Minibinder variants against V-type ATP synthase subunit F

The target was subunit F of a Bacillota V-type ATP synthase, part of the central stalk of this rotary enzyme. The site comprised largely hydrophobic strands and their neighboring helices and loops.

Target sequence: MVHKIGVIGDKDSILPFKILGFDVFYAEDAASVRIIIPKLAEDNYGIIYLTEQLGALIPETIKRYDEKITPAIILIPNHLGVLNIGKNRIQENVEKAVGKNIL

Starting binder, 94 residues: SPPTPEEERAGAAFLIAFSAVALGEPEDPRGTFEKILEELKKMFGFSEKEIDILLKIYDKLKDLSEEEFIKLFGKYDKYSPGEILEKILKEVNQ

The predicted pose of the binder on its target:
Amino acid sequence: MVHKIGVIGDKDSILPFKILGFDVFYAEDAASVRIIIPKLAEDNYGIIYLTEQLGALIPETIKRYDEKITPAIILIPNHLGVLNIGKNRIQENVEKAVGKNIL
Amino acid sequence: SPPTPEEERAGAAFLIAFSAVALGEPEDPRGTFEKILEELKKMFGFSEKEIDILLKIYDKLKDLSEEEFIKLFGKYDKYSPGEILEKILKEVNQ
Repeated sequence: MVHKIGVIGDKDSILPFKILGFDVFYAEDAASVRIIIPKLAEDNYGIIYLTEQLGALIPETIKRYDEKITPAIILIPNHLGVLNIGKNRIQENVEKAVGKNIL
Repeated sequence: SPPTPEEERAGAAFLIAFSAVALGEPEDPRGTFEKILEELKKMFGFSEKEIDILLKIYDKLKDLSEEEFIKLFGKYDKYSPGEILEKILKEVNQ
């Protein structure tokens, strides 16, 4: 029986989920996520929500679980979405200014 | 057509809130789901129009058991949250 749900991400993105009662697992780099995901898979987690920024760092780990029934690893947006510095911020500002994606 | 970025954030909020209510089994599931969505709306940044849509989706799925929602959501786990919702809606509207 699989009924545990975990949330993996940076502190700012996932602290609100702890307040809502989820099992949260703070991670800021690929090495940490690569350790956490297998541990959760062995502890009957059926769903793992993973912030997009961390997911982008570990495509091979995510692919390993594609063939398995559990855990389902589902990517979610980071809390602020725009803590990225550089082109994502520029593109968002341009879209706001003109109301459409030009880039 | 693929989900917009706003629809993806709303989709993620739906999956999270639905999971919390399905596992937590609160006394007022729909009210609790809506409250969690409103908090996630503040965090993820999506519109109140999306809330109305997500509540309609909730009403279609609210009778799923824990095992059923895990199997249904996990069936599409390689898809984005917005895509997962679109696929689930097509499946349950048949």

All structures and binding effects described here were predicted by computation, and none was measured. Each variant was made from the working design, meaning the best one up to that point, and was compared with it.

1. Arg9→His in binder helix 1 was combined with Asp77→Lys in a loop. The starting binder could not be placed reliably on the target, so the old contacts were unknown. One would expect this variant to bind far more tightly, and it became the working design. His9 rested on target Pro77 and Ile90. Lys77 hydrogen-bonded to the target backbone at Tyr65 and Lys68 and lay against Asp66 and Ala72. Lysine can donate hydrogen bonds to backbone carbonyls, which aspartate cannot, and this probably helped, although neither mutation was tested alone.

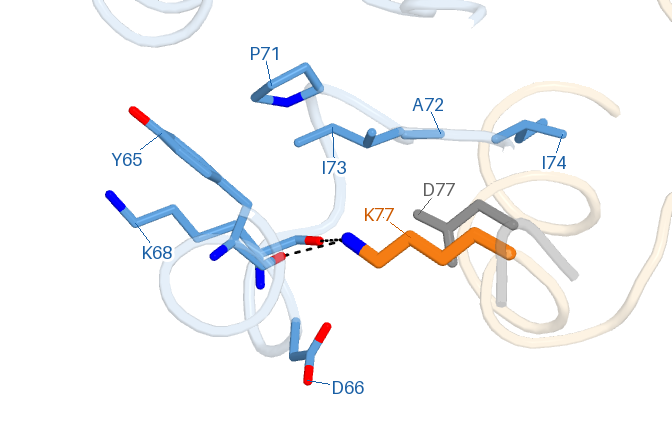
Asp77→Lys near target Tyr65, Asp66, Lys68 and Ala72, with the old side chain gray, the new one orange and target residues blue. In every panel, a dashed line is a polar contact in that particular model; the text goes by what most predictions agree on, which may be fewer bonds.

2. Ile16→Tyr in helix 1 came with Ile70→Leu in helix 4. Ile16 had sat among target Phe17, Phe22, Tyr49 and Ile76, and Ile70 against target Ile47. There was reason to expect much weaker binding, and the pair was dropped. No reliable binding arrangement emerged. Tyrosine may have been too large and polar for that hydrophobic cluster, though Leu70 could also have contributed.

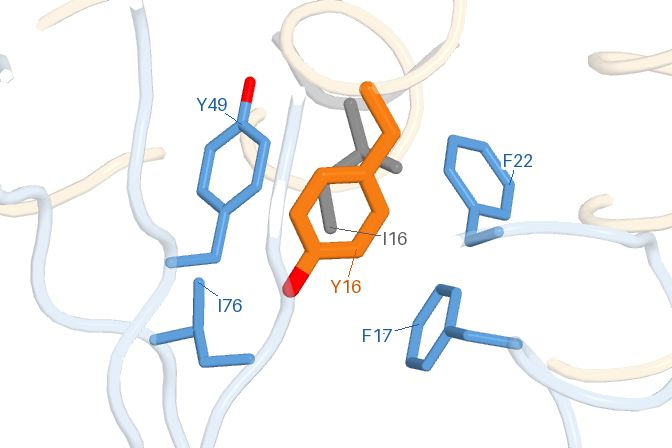
Ile16→Tyr among target Phe17, Phe22, Tyr49 and Ile76.

3. Pro5→Lys and His9→Ala both altered helix 1. Pro5 had made no lasting contact, while His9 had touched target Pro77 and Ile90. For this variant, we expected stronger binding than the working design's, and both mutations were kept. Lys5 reached target Val82, and Ala9 only grazed target Pro77 and Val82. Binder Met43 gained contact with target Ser13, while binder Leu15 and Phe69 lost packing. The new lysine contact or the reduced bulk at position 9 may have seated the helix better.

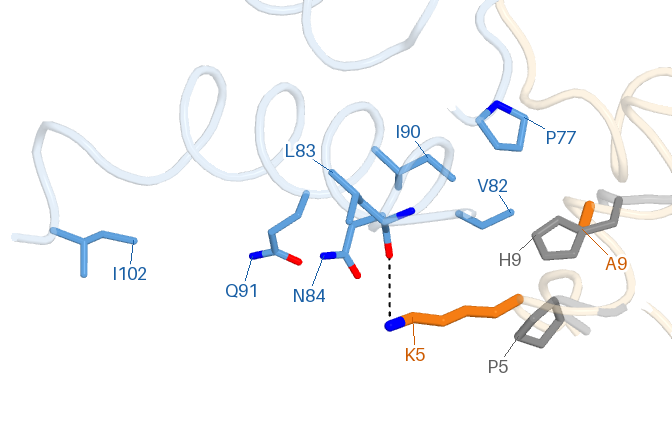
His9→Ala and Pro5→Lys near target Pro77, Val82 and Ile90.

4. Ala9→Tyr was paired with Lys77→Tyr. Ala9 had brushed target Pro77 and Val82, and Lys77 had bonded to the target backbone at Tyr65, Lys68 and Pro71. The modeled complex suggested much looser binding, so neither was retained. The binder shifted, with Tyr9 on target Pro77 and Tyr77 against target Ile62 and Asp66. A new hydrogen bond to Asp66 was probably a poor exchange for the lysine's backbone bonds.

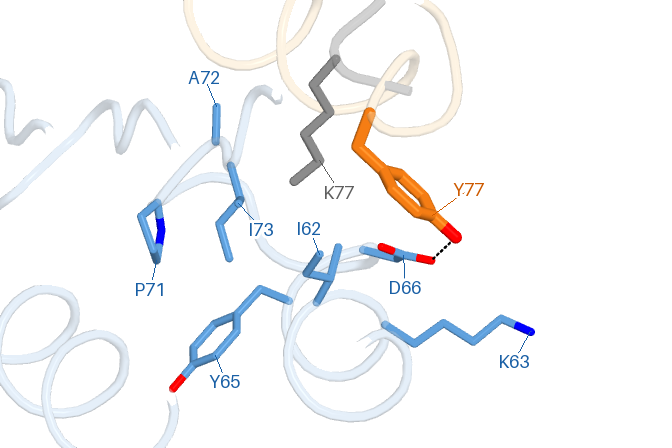
Lys77→Tyr near target Ile62, Tyr65, Asp66 and Pro71.

5. Glu8→His and Ala9→Trp replaced helix 1 residues that had both lightly touched target Val82. Following these mutations, predicted binding was greatly reduced, and the variant was set aside. Both new rings met target Pro77, and Trp9 also reached target Phe17. The binder moved, and its Ile16 lost target Ile76, suggesting that the added bulk displaced the helix.

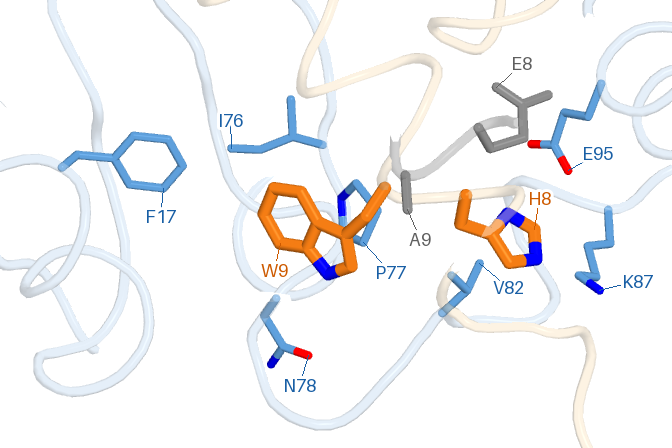
Ala9→Trp and Glu8→His near target Phe17, Pro77 and Val82.

6. Ser80→Tyr in a loop accompanied Glu83→Val in helix 5. The old residues had skimmed target Gly86 and Ile90, respectively. One would expect this variant to bind far more weakly, and it was not kept. Tyr80 lay on target Ile85 and Gly86, but Val83 found no stable partner. The binder shifted and lost packing at its Ala12 and Met43, possibly to accommodate the ring.

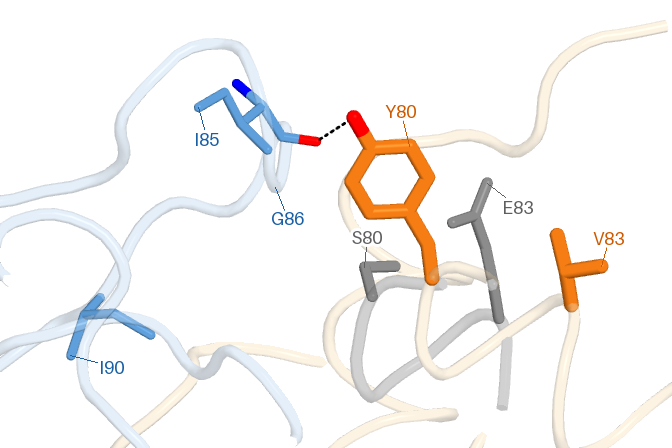
Ser80→Tyr and Glu83→Val near target Ile85, Gly86 and Ile90.

7. Phe44→Trp in helix 2 joined Phe73→Ala and Gly74→Asn in helix 4. Phe44 had contacted target Phe17 and Pro77, Phe73 had covered target Ile47 and Ile74, and Gly74 had grazed target Ile69 and Ala72. There was reason to expect little change in binding, so the working design stood. Trp44 added target Ile76 and a hydrogen bond to the target backbone at Asn78, while Asn74 bonded to it at Lys68. Ala73 kept only faint contacts, and binder Lys77 lost its bond to target Pro71, so gains and losses may have canceled.

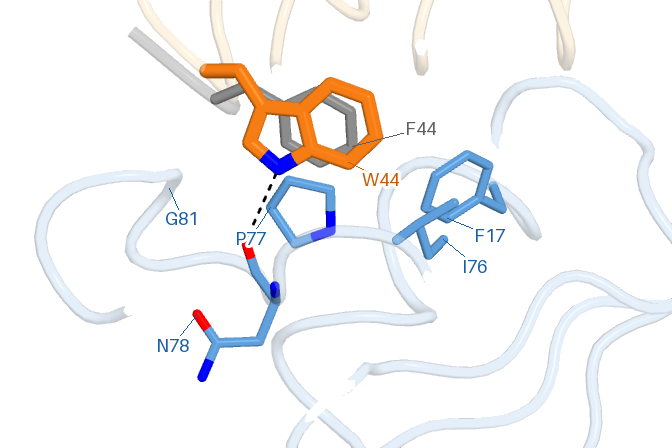
Phe44→Trp near target Phe17, Ile76, Pro77 and Asn78.

8. Lys5→Arg and Glu8→Lys changed helix 1 where Lys5 had leaned on target Val82 and Glu8 had just reached it. For this variant, we expected much weaker binding, and it was discarded. Lys8 formed a salt bridge with target Glu52, but the binder moved and Arg5 held no steady contact. The new charge pair may have drawn the helix out of a better position.

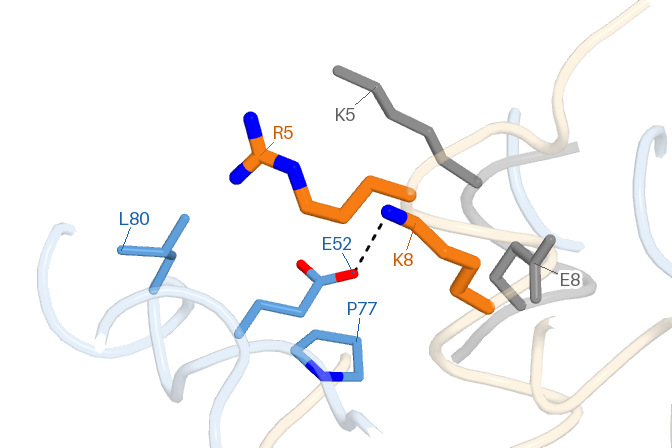
Lys5→Arg and Glu8→Lys near target Glu52, Pro77 and Leu80, with the old binder superimposed on the new pose.

9. Glu66→Leu, Phe73→Ala and Gly74→Asn all lay in helix 4. Glu66 had hydrogen-bonded to target His3, Phe73 had covered target Ile47 and Ile74, and Gly74 had grazed target Ile69 and Ala72. The modeled complex suggested tighter binding, and this became the working design. Leu66 only brushed target His3 and Ile5, Ala73 sat on target Ile47, and Asn74 bonded to the target backbone at Gly46 and Ala72. The binder shifted, bringing its Leu15 and Ser19 onto target Tyr49. This reseating may explain the gain, but no single mutation could be credited.

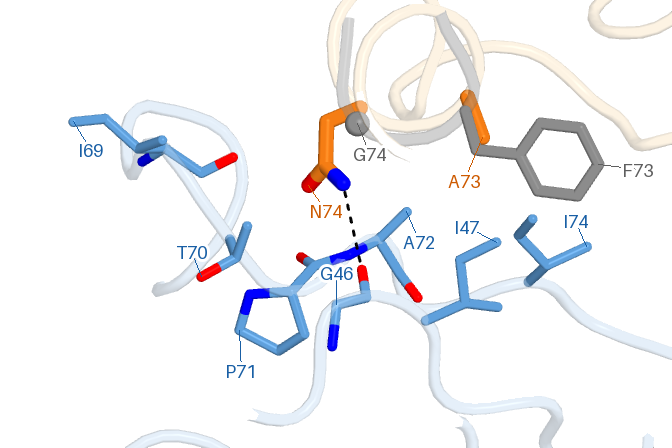
Gly74→Asn and Phe73→Ala near target Gly46, Ile47 and Ala72, with the old binder superimposed on the new pose.

10. Thr32→Val and Phe44→Trp were made in helix 2. Thr32 had no regular target partner, and Phe44 had rested on target Phe17 and Pro77. Following these mutations, predicted binding was essentially unaltered, and neither was adopted. Val32 also lacked steady contact. Trp44 added target Ile76 while binder Met43 lost target Phe17, so the larger ring apparently traded one contact for another.

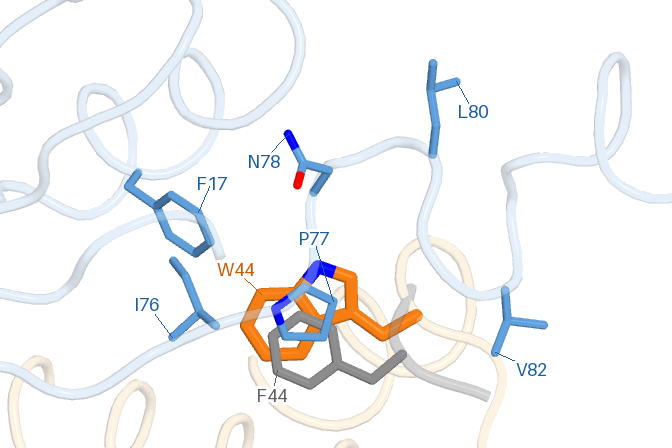
Phe44→Trp beside target Phe17, Ile76 and Pro77.

11. Ser19→Met in helix 1 came with Lys78→Asn in a loop. Ser19 had touched target Phe22 and hydrogen-bonded to target Tyr49, while Lys78 had formed a salt bridge with target Glu67. One would expect this variant to bind far more weakly, and it was dropped. The binder could no longer be placed with confidence. Crowding at position 19, loss of the polar interactions, or both could have been responsible.

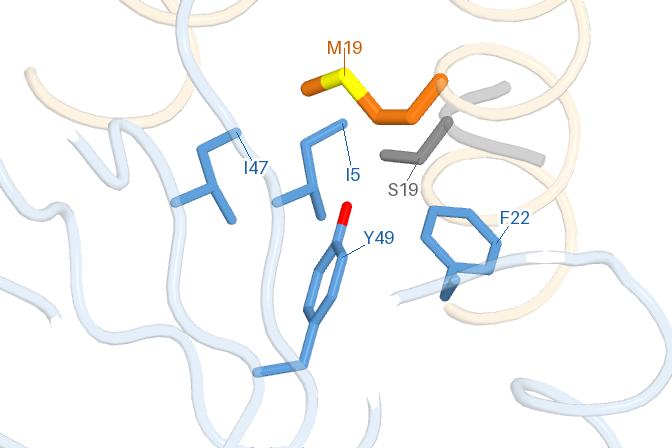
Ser19→Met near target Ile5, Phe22, Ile47 and Tyr49.

12. Glu39→Phe and Met43→Ile in helix 2 were combined with Leu66→Glu. Glu39 and Leu66 had made little or no contact, whereas Met43 had lain against target Pro16, Phe17 and His79, its backbone bonded to that of target Leu80. For this variant, we expected much weaker binding, and it was rejected. Phe39 reached target Pro16 and Leu20, and Glu66 made only marginal contact. Ile43 touched target Pro16, Leu80 and Ile85 but lacked the backbone bond. Branched isoleucine may have fitted less well than flexible methionine, though binder Glu67 also lost its bonds to target His3.

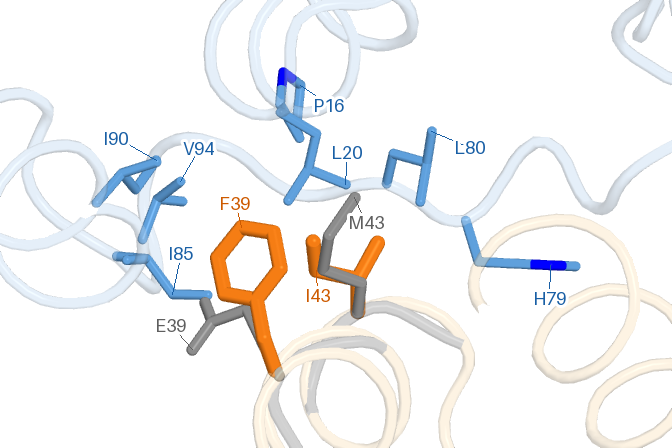
Met43→Ile and Glu39→Phe near target Pro16, Leu20, His79 and Leu80.

13. Lys35→Asp in helix 2 accompanied Asn74→Tyr. Lys35 had made no lasting contact, and Asn74 had bonded to the target backbone at Gly46 and Ala72. The modeled complex suggested much looser binding, so the working design stayed. Asp35 found no partner, and Tyr74 bonded to the backbone of target Lys68 and Ile69 instead. Binder Glu67, Lys77 and Lys78 each lost a polar interaction, suggesting that the ring disturbed its neighbors.

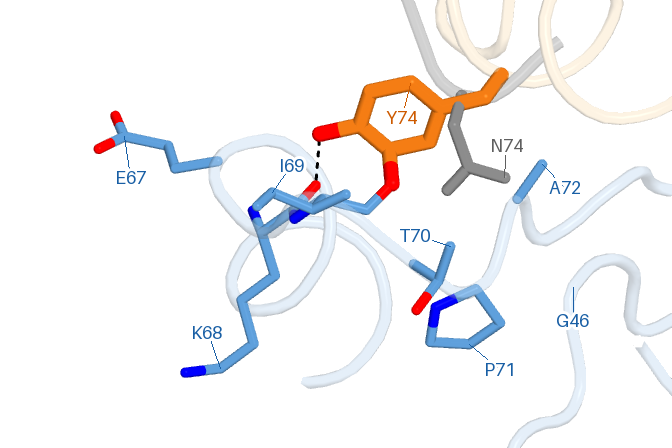
Asn74→Tyr near target Gly46, Lys68, Ile69 and Ala72.

14. Leu23→Ala in helix 1 was paired with Asn74→Gly. Leu23 had contacted target Ile5 and Phe22, and Asn74 had bridged target Gly46 and Ala72. Following these mutations, predicted binding was reduced, and neither was kept. Both small residues made only glancing contacts, and binder Leu15 and Ser19 lost their packing against target Tyr49. Lost hydrophobic surface and lost hydrogen bonds could each have contributed.

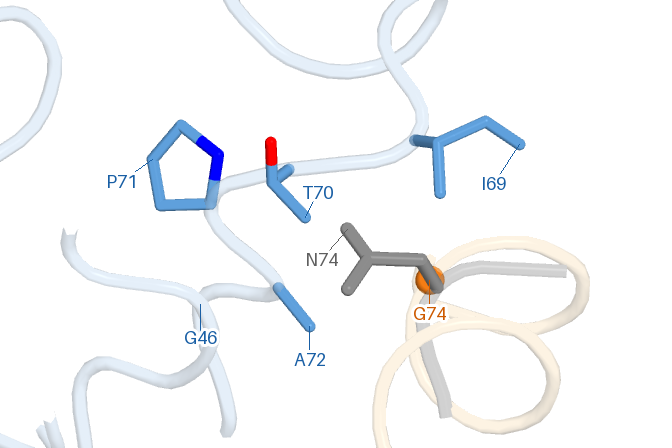
Asn74→Gly near target Gly46, Ile69, Thr70 and Ala72.

15. Ala20→Gly in helix 1 came with Leu66→Ser. Ala20 had sat on target Phe22, and Leu66 had brushed target His3 and Ile5. One would expect this variant to bind more weakly, and it was set aside. Gly20 scarcely reached the target, Ser66 had no stable contact, and the binder shifted, losing some packing at its Leu15, Ile16 and Ser19. Glycine removed a methyl group from the interface and may also have made the helix less stable.

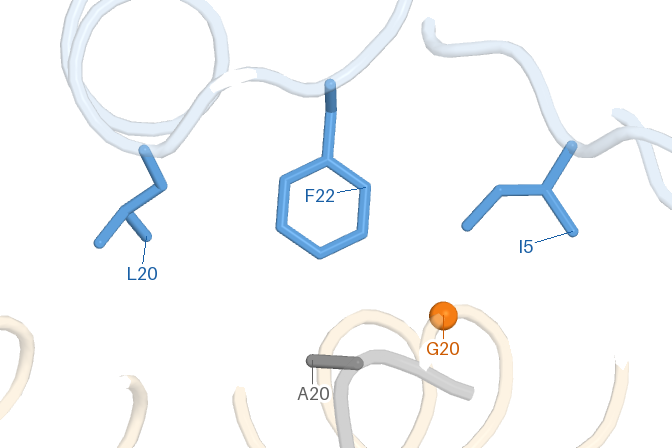
Ala20→Gly near target Ile5, Leu20 and Phe22.

16. Leu23→Gln, Phe44→Trp and Asn74→Gln were made together. Leu23 had touched target Ile5 and Phe22, Phe44 target Phe17 and Pro77, and Asn74 target Gly46, Thr70 and Ala72. There was reason to expect weaker binding, and the variant was dropped. Gln23 exchanged its packing for a bond to the backbone of target Gly21, while Trp44 broadened its contacts. Gln74 bonded to target Gly46 and Thr70 but missed Ala72. The losses at positions 23 and 74 probably outweighed anything tryptophan added.

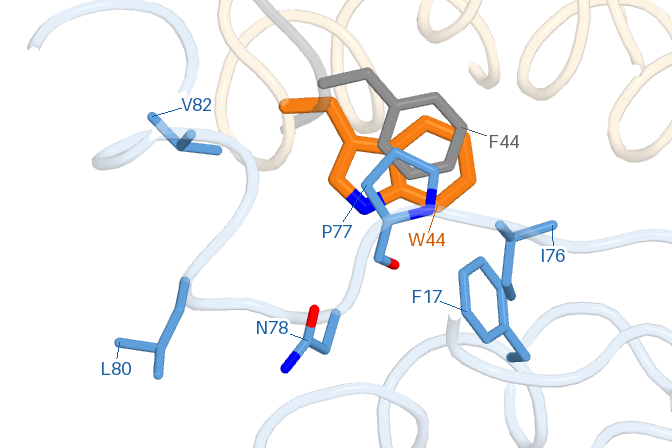
Phe44→Trp near target Phe17, Ile76, Pro77 and Val82.

17. Ile70→Tyr and Asn74→Thr altered helix 4. Ile70 had nestled among target His3, Ile5, Gly46 and Ile47, and Asn74 had linked target Gly46 and Ala72. For this variant, we expected much weaker binding, and it was not retained. Tyr70 kept the same partners and added a bond to the backbone of target His3, while Thr74 switched to target Ile69. Binder Ala12, Leu15 and Ser19 lost packing, perhaps because the larger ring propped the interface apart.

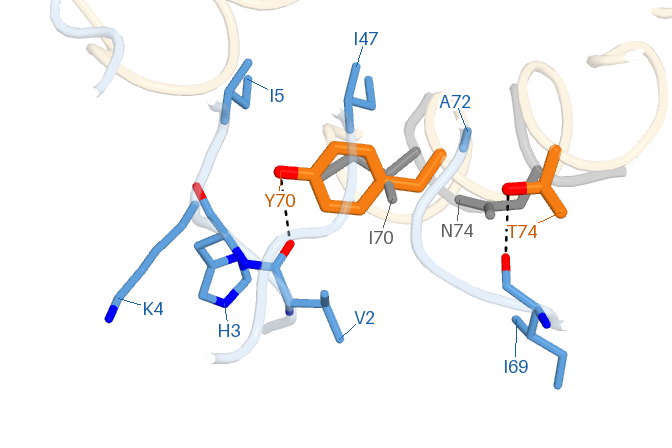
Ile70→Tyr and Asn74→Thr near target His3, Ile5, Ile47 and Ile69.

18. Leu66→Met and Ala73→Pro also lay in helix 4. Leu66 had skimmed target His3 and Ile5, and Ala73 had rested on target Ile47. The modeled complex suggested looser binding, so both were discarded. Met66 met target Ile5, and Pro73 met target Ile47 and Ile74, but binder Ala12, Met43 and Glu67 lost contacts. Proline lacks the backbone hydrogen that a helix uses for bonding and may have distorted this one.

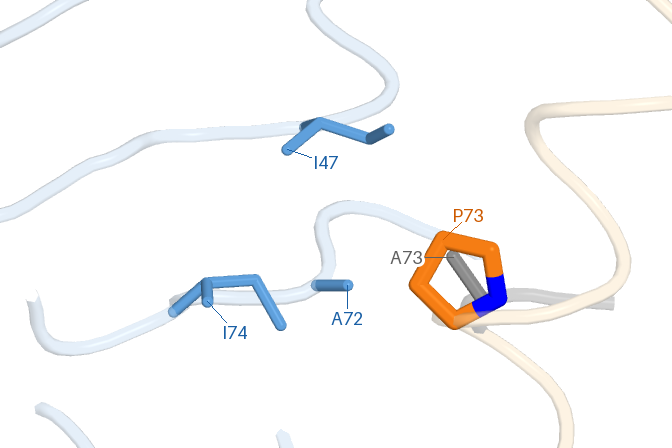
Ala73→Pro near target Ile47, Ala72 and Ile74.

19. Leu23→Val was combined with Lys77→His. Leu23 had spanned target Ile5 and Phe22, and Lys77 had bonded to the target backbone at Tyr65, Lys68 and Pro71. Following these mutations, predicted binding was greatly reduced, and the working design stood. Val23 retained only target Ile5, and His77 engaged only target Asp66. Both replacements seemed too short to reproduce the earlier contacts.

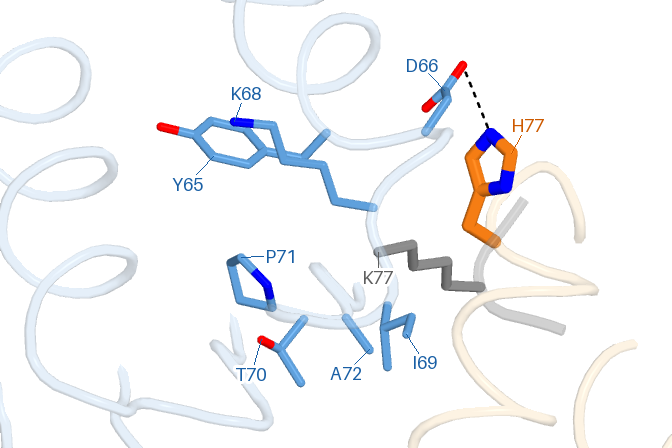
Lys77→His near target Tyr65, Asp66, Lys68 and Pro71.

The best design overall was variant 9, which had a confidently modeled interface and was predicted to bind far better than the start. It carried Pro5→Lys, Arg9→Ala, Glu66→Leu, Phe73→Ala, Gly74→Asn and Asp77→Lys.

Final sequence: SPPTKEEEAAGAAFLIAFSAVALGEPEDPRGTFEKILEELKKMFGFSEKEIDILLKIYDKLKDLSLEEFIKLANKYKKYSPGEILEKILKEVNQ

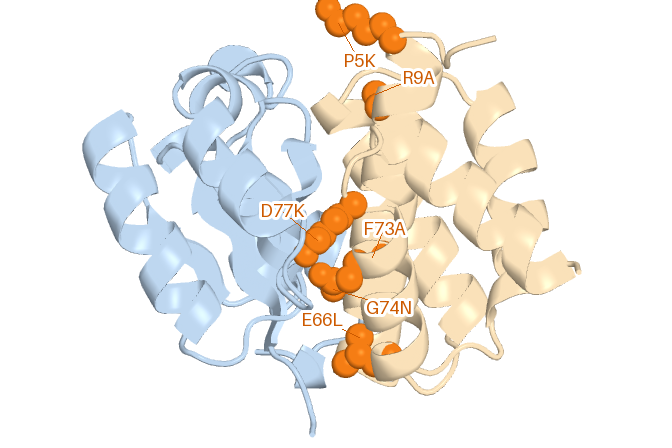
The whole final complex, with the target pale blue, the binder pale orange and side chains that differ from the start as orange spheres.

The predictions favored a closely fitted hydrophobic center. On binder helix 1, aliphatic Leu15, Ile16 and Leu23, together with small Ala12, Ser19 and Ala20, covered target Ile5, Phe17, Phe22, Tyr49, Ile74 and Ile76. Flexible Met43 and aromatic Phe44 of the binder met the region around target Phe17, while binder Phe69, Ile70 and Ala73 gathered on target Ile47. Leucine was present at binder position 66 in the best design, but its slight contacts did not explain any advantage.

Around that center, the predictions favored hydrogen bonds to the target backbone, particularly from asparagine at binder position 74 and lysine at 77. Binder Glu67 added bonds to target His3, and binder Lys78 paired with target Glu67. Variants fared worse when they placed tyrosine or tryptophan at binder position 9, tyrosine at 16, 70 or 74, a ring at 77, a shorter or polar residue at 23, glycine at 20 or proline at 73. Tryptophan at 44 brought no evident benefit. Because mutations always came in groups, these preferences remained inferences, but extra contacts at one position repeatedly failed to improve predicted binding when the fit elsewhere suffered.